User: The target is a Rieske domain-containing protein from Pseudomonadota: MSRVEAQTMAFDPPEASPGPWIDIGAAEDLPPGTMQRYESEGQRILIANIDGTPFAVDDTCTHEDASLYMGALQGDKVKCPLHGSRFCLRDGRALDEPAEIDLVCYPARFQNSRVEIVLTPRLD

The starting binder is an antibody Fv: VH: QITLKESGPTLVKPTQTLTLTCTVSGFSHTSYRDNWIRQPPGKALEWLGVINQFDTKYYNAAFMSRLTITKDNSKNQVVLTMNNMDPVDTATYYCARLDLRISTYRLDYWGQGTLVTVSS VL: DIQMTQSPSSLSASVGDRVTITCKASQDIGDDLAWYQQKPGKAPKLLIYDASTLQTGVPDRFSGSGYGTDFTFTISSLQPEDIATYFCQQYIVYPLTFGQGTKLEIK

Predicted starting complex, target first:
Amino acid sequence: MSRVEAQTMAFDPPEASPGPWIDIGAAEDLPPGTMQRYESEGQRILIANIDGTPFAVDDTCTHEDASLYMGALQGDKVKCPLHGSRFCLRDGRALDEPAEIDLVCYPARFQNSRVEIVLTPRLD
Amino acid sequence: QITLKESGPTLVKPTQTLTLTCTVSGFSHTSYRDNWIRQPPGKALEWLGVINQFDTKYYNAAFMSRLTITKDNSKNQVVLTMNNMDPVDTATYYCARLDLRISTYRLDYWGQGTLVTVSS
Amino acid sequence: DIQMTQSPSSLSASVGDRVTITCKASQDIGDDLAWYQQKPGKAPKLLIYDASTLQTGVPDRFSGSGYGTDFTFTISSLQPEDIATYFCQQYIVYPLTFGQGTKLEIK
Repeated sequence: MSRVEAQTMAFDPPEASPGPWIDIGAAEDLPPGTMQRYESEGQRILIANIDGTPFAVDDTCTHEDASLYMGALQGDKVKCPLHGSRFCLRDGRALDEPAEIDLVCYPARFQNSRVEIVLTPRLD
Repeated sequence: QITLKESGPTLVKPTQTLTLTCTVSGFSHTSYRDNWIRQPPGKALEWLGVINQFDTKYYNAAFMSRLTITKDNSKNQVVLTMNNMDPVDTATYYCARLDLRISTYRLDYWGQGTLVTVSS
Repeated sequence: DIQMTQSPSSLSASVGDRVTITCKASQDIGDDLAWYQQKPGKAPKLLIYDASTLQTGVPDRFSGSGYGTDFTFTISSLQPEDIATYFCQQYIVYPLTFGQGTKLEIK
């Protein structure tokens, strides 16, 4: 069970993921410095490869309903295409106004040359 | 080798609808963003809009009332439709593709462009 | 929309000269700025992105600098093949917007 404190960032998920790992594509299609979008049943998730490590967050900018996949990836940050707010992909933190609400993060990994995620959010 | 080629009419009468097609060759994967951009003679480039492989679209507000961008993945084509053409719309029209496996925001691949003249 | 204003609009220089072109954004764009070269009758060619990073295959006589609203593009030693129009472009937000261009000629 994860506990989230309002003043601290969550770095580790709870001791168990609440759902199954979902295969969303070949690892070779997500090279370092790139991103992809996964969509299932109306849920949209942005996955980025940051220096060999995959990170997954909600694709929808928390300031406006813009697709972050249509924005720019720069290092470990993604920029919203409509207002330029940045979010840290490692922990979902909103870094610039006008965005003030952090992105939801999801577990992600490379396994057997595949990109895998868990659709249930990471919690602190 | 990735190439893009714009095709369609080179002469359109005022009030008519322009339809241009961008055909992409040599692109072996499905993660991309396609842009339409135009350049009136002697003037700055004007971005018209973008579409990606999931049909997510953004249009330049100055054109969005008469602009539609669609795609046909089975033919590797992106289509620009612009209604109610006017002589001020005379320009060279370009398609440009971003390969999301290489870059997340750079216009690396451009078509040669096609000049569309709007005249009576 | 973010307006991009280039200066000068045209420029003549001799082979070997240092050439400088400036670009000003109407609001803070960080380093989300590209420079393009466009030769007559051709599509633009990307030279520099992220304000200062050279695109692969671009000669190192080309450089860029700046952050925020004020940007500079430099050719350290002008060559005959550098005759072109040069544009800046911001990509922090849609709509993507371009400078009006600087036409460069050789004396």

Where do they meet?

Reply: Target Met70 lies at the centre of the site, surrounded by heavy-chain CDR-H1 and CDR-H2 side chains. CDR-H3 reaches target Met35 and Leu73, while the light chain covers target Lys79 and Pro81 to His83. Numbering is sequential along each chain. All structures and binding changes here come from a computational model, not from measurement.

User: What is the verdict on heavy-chain Tyr58Asp in the first round?

Reply: Strongly detrimental, by prediction. In CDR-H2, Tyr58 rests against target Met70 and Leu82 and hydrogen-bonds to the backbone of target Ser67. The variant cannot be placed reliably, but a short, charged aspartate is probably a poor match for both jobs. The starting design remains the running best.

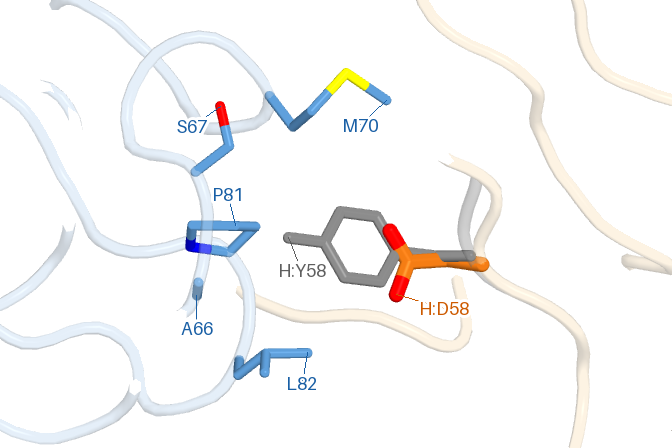
Heavy-chain Tyr58Asp is laid onto the earlier pose, with the old side chain gray, the new one orange, and target Ser67, Met70 and Leu82 blue. Each close-up shows one of several predicted models, with close polar atoms joined by dashes; the text goes by what most predictions agree on, which may be fewer bonds.

User: How does heavy-chain Tyr58Leu change affinity?

Reply: It is predicted to lower it sharply, and the binding geometry is uncertain. Leucine suits nonpolar neighbours but has no hydroxyl to offer target Ser67, so hydrophobicity alone seems insufficient. Tyrosine stays.

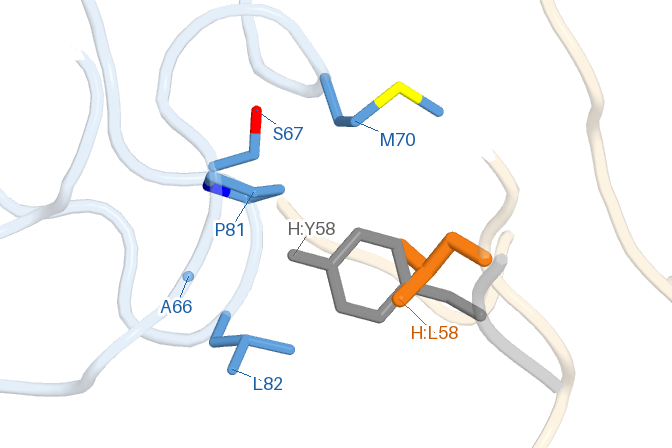
Heavy-chain Tyr58Leu appears with target Ser67, Met70 and Leu82.

User: Does heavy-chain Thr104Val make a stronger binder, a weaker one, or no difference?

Reply: A much weaker one in the model, so it is dropped. In CDR-H3, Thr104 touches target Met35 and Leu73 and hydrogen-bonds to the latter's backbone. Valine has nearly the same shape, with a methyl replacing the hydroxyl. That suggests the polar group matters, though there is no dependable structure to confirm it.

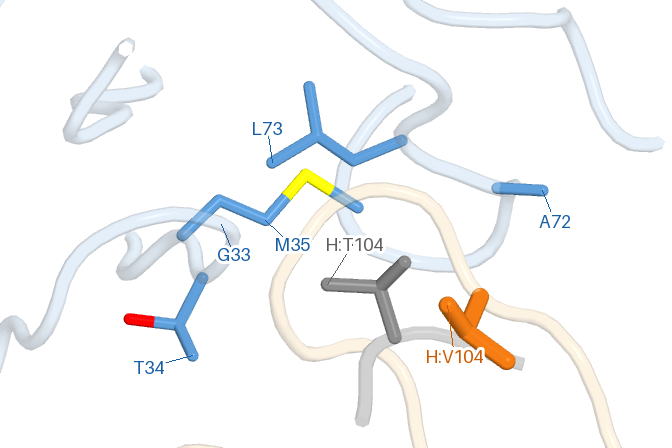
Heavy-chain Thr104Val is overlaid on the earlier pose beside target Met35 and Leu73.

User: What does light-chain Tyr94Arg do to affinity?

Reply: Predicted affinity falls steeply. In CDR-L3, Tyr94 lies against target Pro81, shares a backbone hydrogen bond with it, and also bonds to the backbone of target Met70. The variant's placement is unresolved, but a long, charged side chain plausibly fits this nonpolar patch badly. The running best holds.

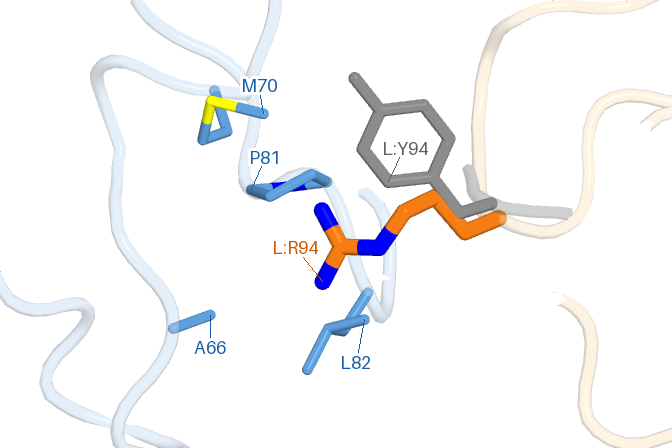
Light-chain Tyr94Arg is laid onto the earlier pose near target Met70, Pro81 and Leu82.

User: Is heavy-chain Tyr58Ile worth pursuing?

Reply: No, it is expected to bind far worse, and it yields no trustworthy pose. Like leucine, isoleucine lacks tyrosine's reach and hydroxyl, so it probably cannot both cover target Met70 and Leu82 and bond to target Ser67.

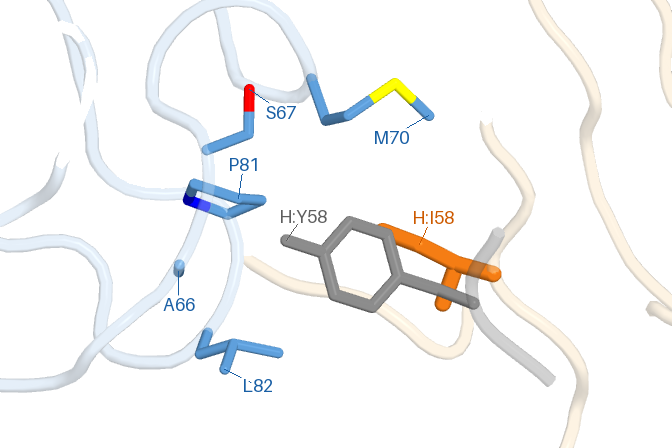
Heavy-chain Tyr58Ile is shown with target Ser67, Met70 and Leu82.

User: Verdict on heavy-chain Ser31Thr?

Reply: Highly detrimental in the prediction, so serine stays. In CDR-H1, Ser31 hydrogen-bonds to target Gln36. Threonine retains a hydroxyl, so that contact does not explain the loss. Its extra methyl may crowd the site, but the modelled complex is too uncertain to tell.

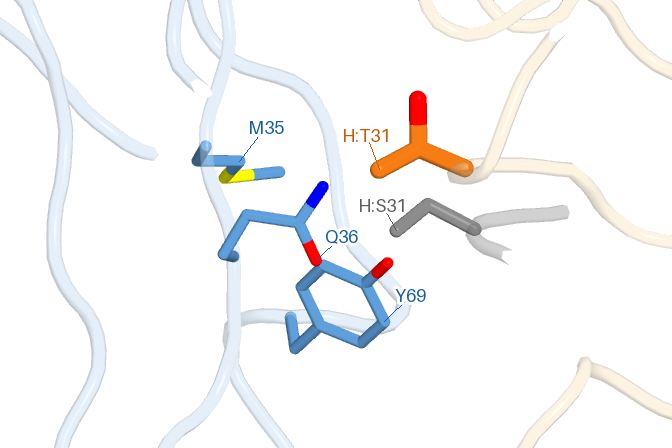
Heavy-chain Ser31Thr appears beside target Met35, Gln36 and Tyr69.

User: How does heavy-chain Arg33Gln change affinity?

Reply: It is predicted to leave it about the same. In CDR-H1, Arg33 leans on target Met70 and hydrogen-bonds to the backbones of target Met70 and Gly71. Glutamine keeps only the packing, which suggests those bonds add little net benefit. The running best retains arginine.

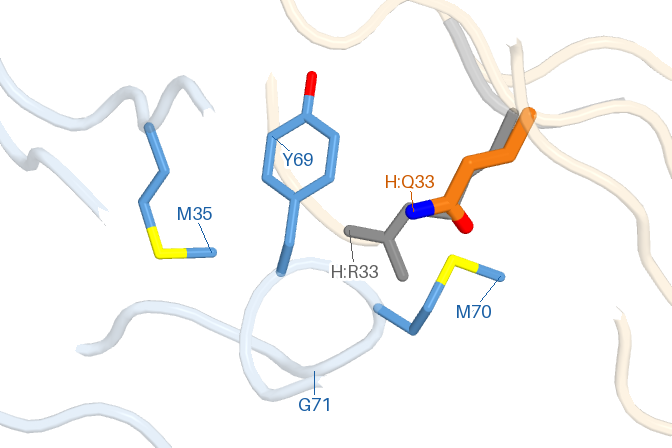
Heavy-chain Arg33Gln is shown with target Tyr69, Met70 and Gly71.

User: Where does heavy-chain Ser31Glu belong: stronger, weaker or unchanged?

Reply: Weaker by prediction, though less severely than threonine, and it is not kept. Serine's bond to target Gln36 may be lost, but the new contacts cannot be assigned with confidence. Both replacements are bigger than serine, hinting that small size suits this position.

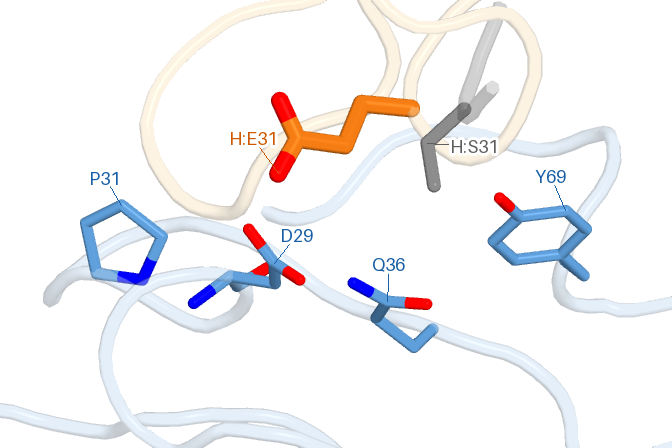
Heavy-chain Ser31Glu is overlaid on the earlier pose near target Asp29, Gln36 and Tyr69.

User: What does light-chain Asp32Glu do to affinity?

Reply: It raises predicted affinity and enters the running best. In CDR-L1, Asp32 presses against target Lys79 and forms a salt bridge with it. Glutamate keeps the bridge without the close packing. Its extra methylene may let the charges pair in a more relaxed geometry, though the contacts alone do not explain the gain.

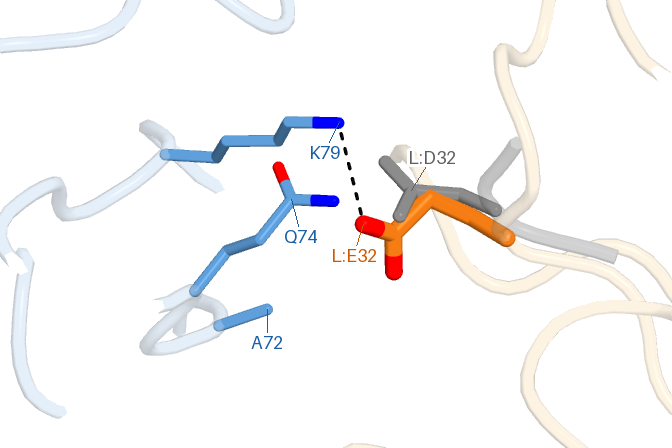
Light-chain Asp32Glu appears with target Ala72, Gln74 and Lys79.

User: Is heavy-chain Thr56Tyr worth pursuing on that background?

Reply: No, computed binding is far worse. In CDR-H2, Thr56 hydrogen-bonds to target Arg37 and sits against target Met70. No reliable arrangement emerges for tyrosine, whose ring may be too bulky here and would carry the hydroxyl much farther out.

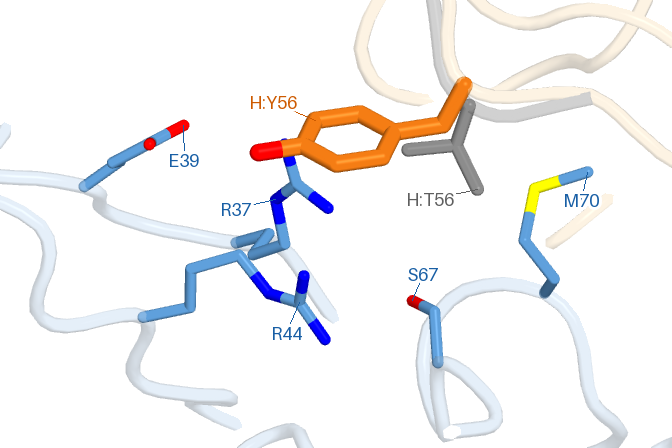
Heavy-chain Thr56Tyr is laid onto the earlier pose beside target Arg37, Ser67 and Met70.

User: What is the verdict on light-chain Tyr94Asp?

Reply: The model finds it strongly detrimental, so it is set aside. In the running best, Tyr94 covers target Met70 and Pro81 and keeps its backbone bond to the proline. The variant's pose is uncertain, but with both charges now faring badly, this position appears to prefer an uncharged side chain with a nonpolar surface.

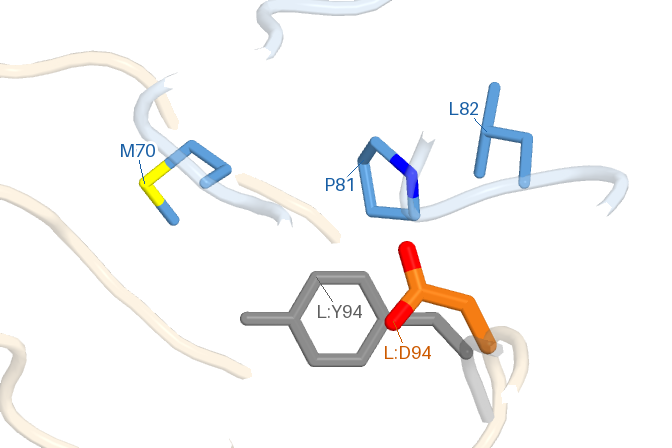
Light-chain Tyr94Asp is overlaid on the earlier pose with target Met70, Pro81 and Leu82.

User: How does heavy-chain Asp99His change affinity?

Reply: It is expected to lower it greatly. Neither residue makes a steady target contact, yet the binder shifts its pose. Direct contacts therefore offer no explanation; aspartate may instead help hold CDR-H3 in shape. The running best keeps it.

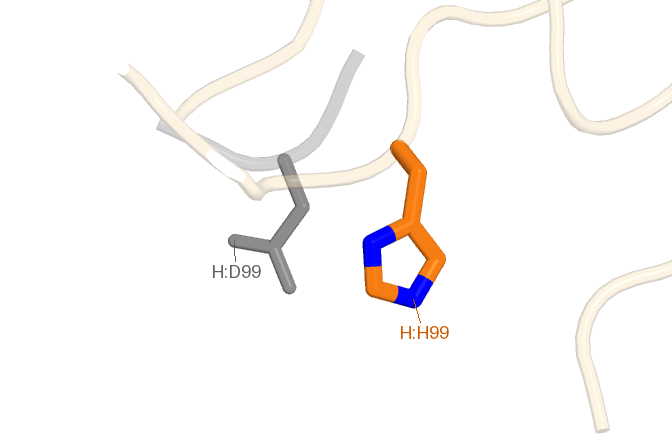
Heavy-chain Asp99His is shown with no target residue close enough to draw.

User: Sort light-chain Val93Asn: stronger binder, weaker binder or no change?

Reply: A weaker binder, as modelled. In CDR-L3, Val93 nestles against target Pro81, Leu82 and His83. Asparagine loses the proline contact and gains a hydrogen bond to the backbone of target Gly84, while heavy-chain Tyr58 picks up contact with that proline. The new bond may not repay the cost of removing water from an amide. Valine stays.

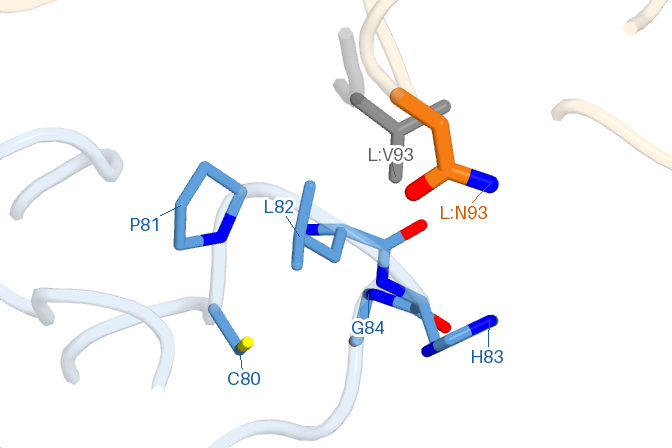
Light-chain Val93Asn appears with target Pro81, Leu82, His83 and Gly84.

User: What does light-chain Tyr94Leu do to affinity?

Reply: It raises computed affinity, joining light-chain Asp32Glu in the running best. Leucine preserves the packing and backbone bond with target Pro81, and trades contact with target Met70 for target Leu82. Elsewhere, light-chain Ile92 gains a backbone hydrogen bond to target Lys79, light-chain Val93 loses touch with target Pro81, and heavy-chain Arg33 loses its bond to target Met70. Unlike arginine or aspartate, leucine keeps the patch nonpolar, and its smaller size may let the loop settle better than tyrosine does.

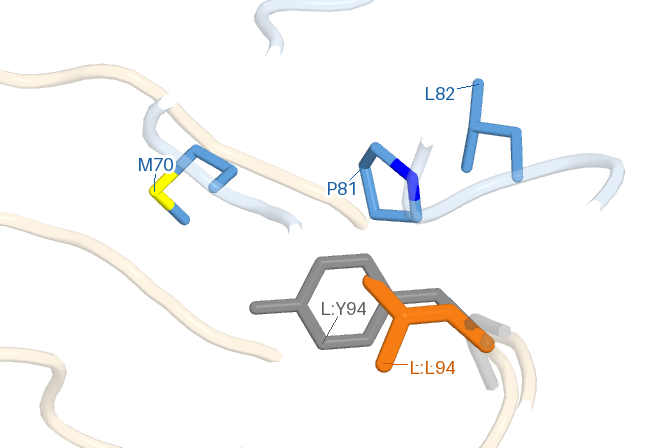
Light-chain Tyr94Leu is shown beside target Met70, Pro81 and Leu82.

User: Is heavy-chain Ser103Phe worth pursuing?

Reply: Yes, it is predicted to bind better and is carried forward. In CDR-H3, serine only grazes target Met35 and Gly71 to Leu73. Phenylalanine lies against target Thr34, Met35 and Leu73, and its backbone hydrogen-bonds to that of Leu73. The ring probably covers nonpolar surface that serine is too small to use.

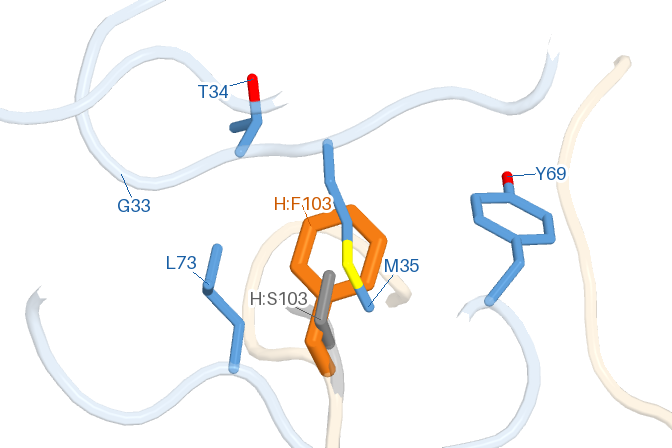
Heavy-chain Ser103Phe appears with target Thr34, Met35 and Leu73.

User: Verdict on heavy-chain Tyr58Phe?

Reply: Strongly detrimental to predicted binding, so tyrosine stays. Phenylalanine still meets target Met70 and Leu82 and adds target Ala66 and Pro81, but the hydrogen bond to target Ser67 disappears. Since only the hydroxyl is removed, this round is the clearest sign that the bond matters, consistent with the aspartate, leucine and isoleucine results.

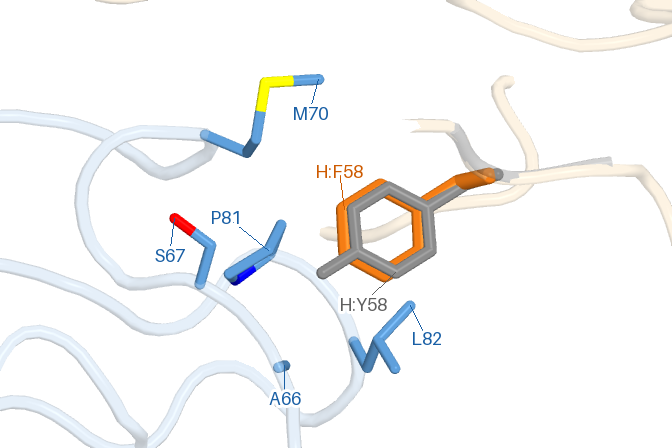
Heavy-chain Tyr58Phe is shown with target Ala66, Ser67, Met70, Pro81 and Leu82.

User: How does heavy-chain Phe103Glu change affinity?

Reply: It lowers modelled affinity sharply. The packing against target Thr34, Met35 and Leu73 and the backbone bond all vanish, leaving glutamate without a lasting contact. Heavy-chain Arg33 regains its bond to target Met70, apparently to little benefit. A carboxylate probably prefers water to this largely nonpolar patch, and phenylalanine is retained.

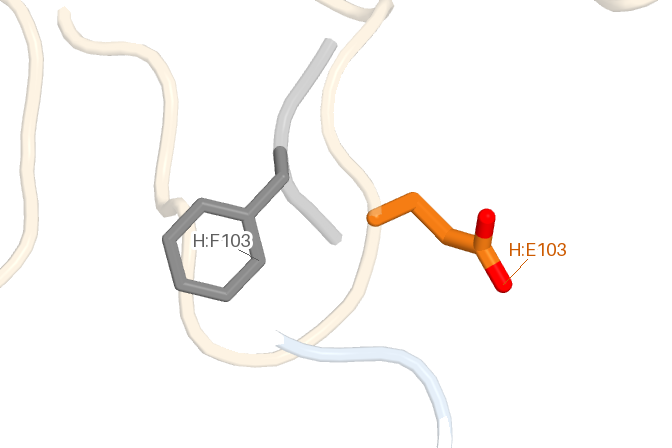
Heavy-chain Phe103Glu is shown with the earlier binder laid onto the new pose and no target residue drawn.

User: Which design ranks highest overall?

Reply: The one with light-chain Asp32Glu + light-chain Tyr94Leu + heavy-chain Ser103Phe. It is predicted to bind far better than the start, with a confidently modelled interface.

Its sequence is: VH: QITLKESGPTLVKPTQTLTLTCTVSGFSHTSYRDNWIRQPPGKALEWLGVINQFDTKYYNAAFMSRLTITKDNSKNQVVLTMNNMDPVDTATYYCARLDLRIFTYRLDYWGQGTLVTVSS VL: DIQMTQSPSSLSASVGDRVTITCKASQDIGDELAWYQQKPGKAPKLLIYDASTLQTGVPDRFSGSGYGTDFTFTISSLQPEDIATYFCQQYIVLPLTFGQGTKLEIK

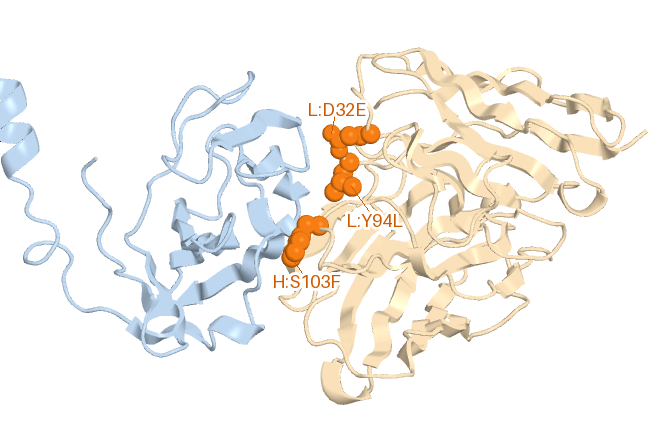
The whole final complex shows the target in pale blue, the binder in pale orange, and the side chains that differ from the start as orange spheres.

User: What does this target want from a binder?

Reply: The predictions favor nonpolar packing supported by a few well-placed polar groups. Around target Met70, they favor heavy-chain Tyr58, whose hydroxyl reaches the backbone of target Ser67, and compact heavy-chain Thr56, which bonds to target Arg37. Target Met35 and Leu73 suit a large nonpolar side chain such as heavy-chain Phe103. Target Pro81 to His83 suit aliphatic light-chain Val93 and Leu94, and target Lys79 pairs better with glutamate than aspartate at light-chain position 32.

They also favor keeping heavy-chain Ser31, Asp99 and Thr104, though that evidence comes from earlier backgrounds: in the final model, Ser31 bonds to target Tyr69 and Thr104 has no steady target contact. Heavy-chain position 33 tolerates glutamine in the starting design.

The changes to avoid, by these predictions, are charge at light-chain 94, an acid at heavy-chain 103, a polar amide at light-chain 93, added bulk at heavy-chain 31 or 56, and loss of the tyrosine hydroxyl at heavy-chain 58.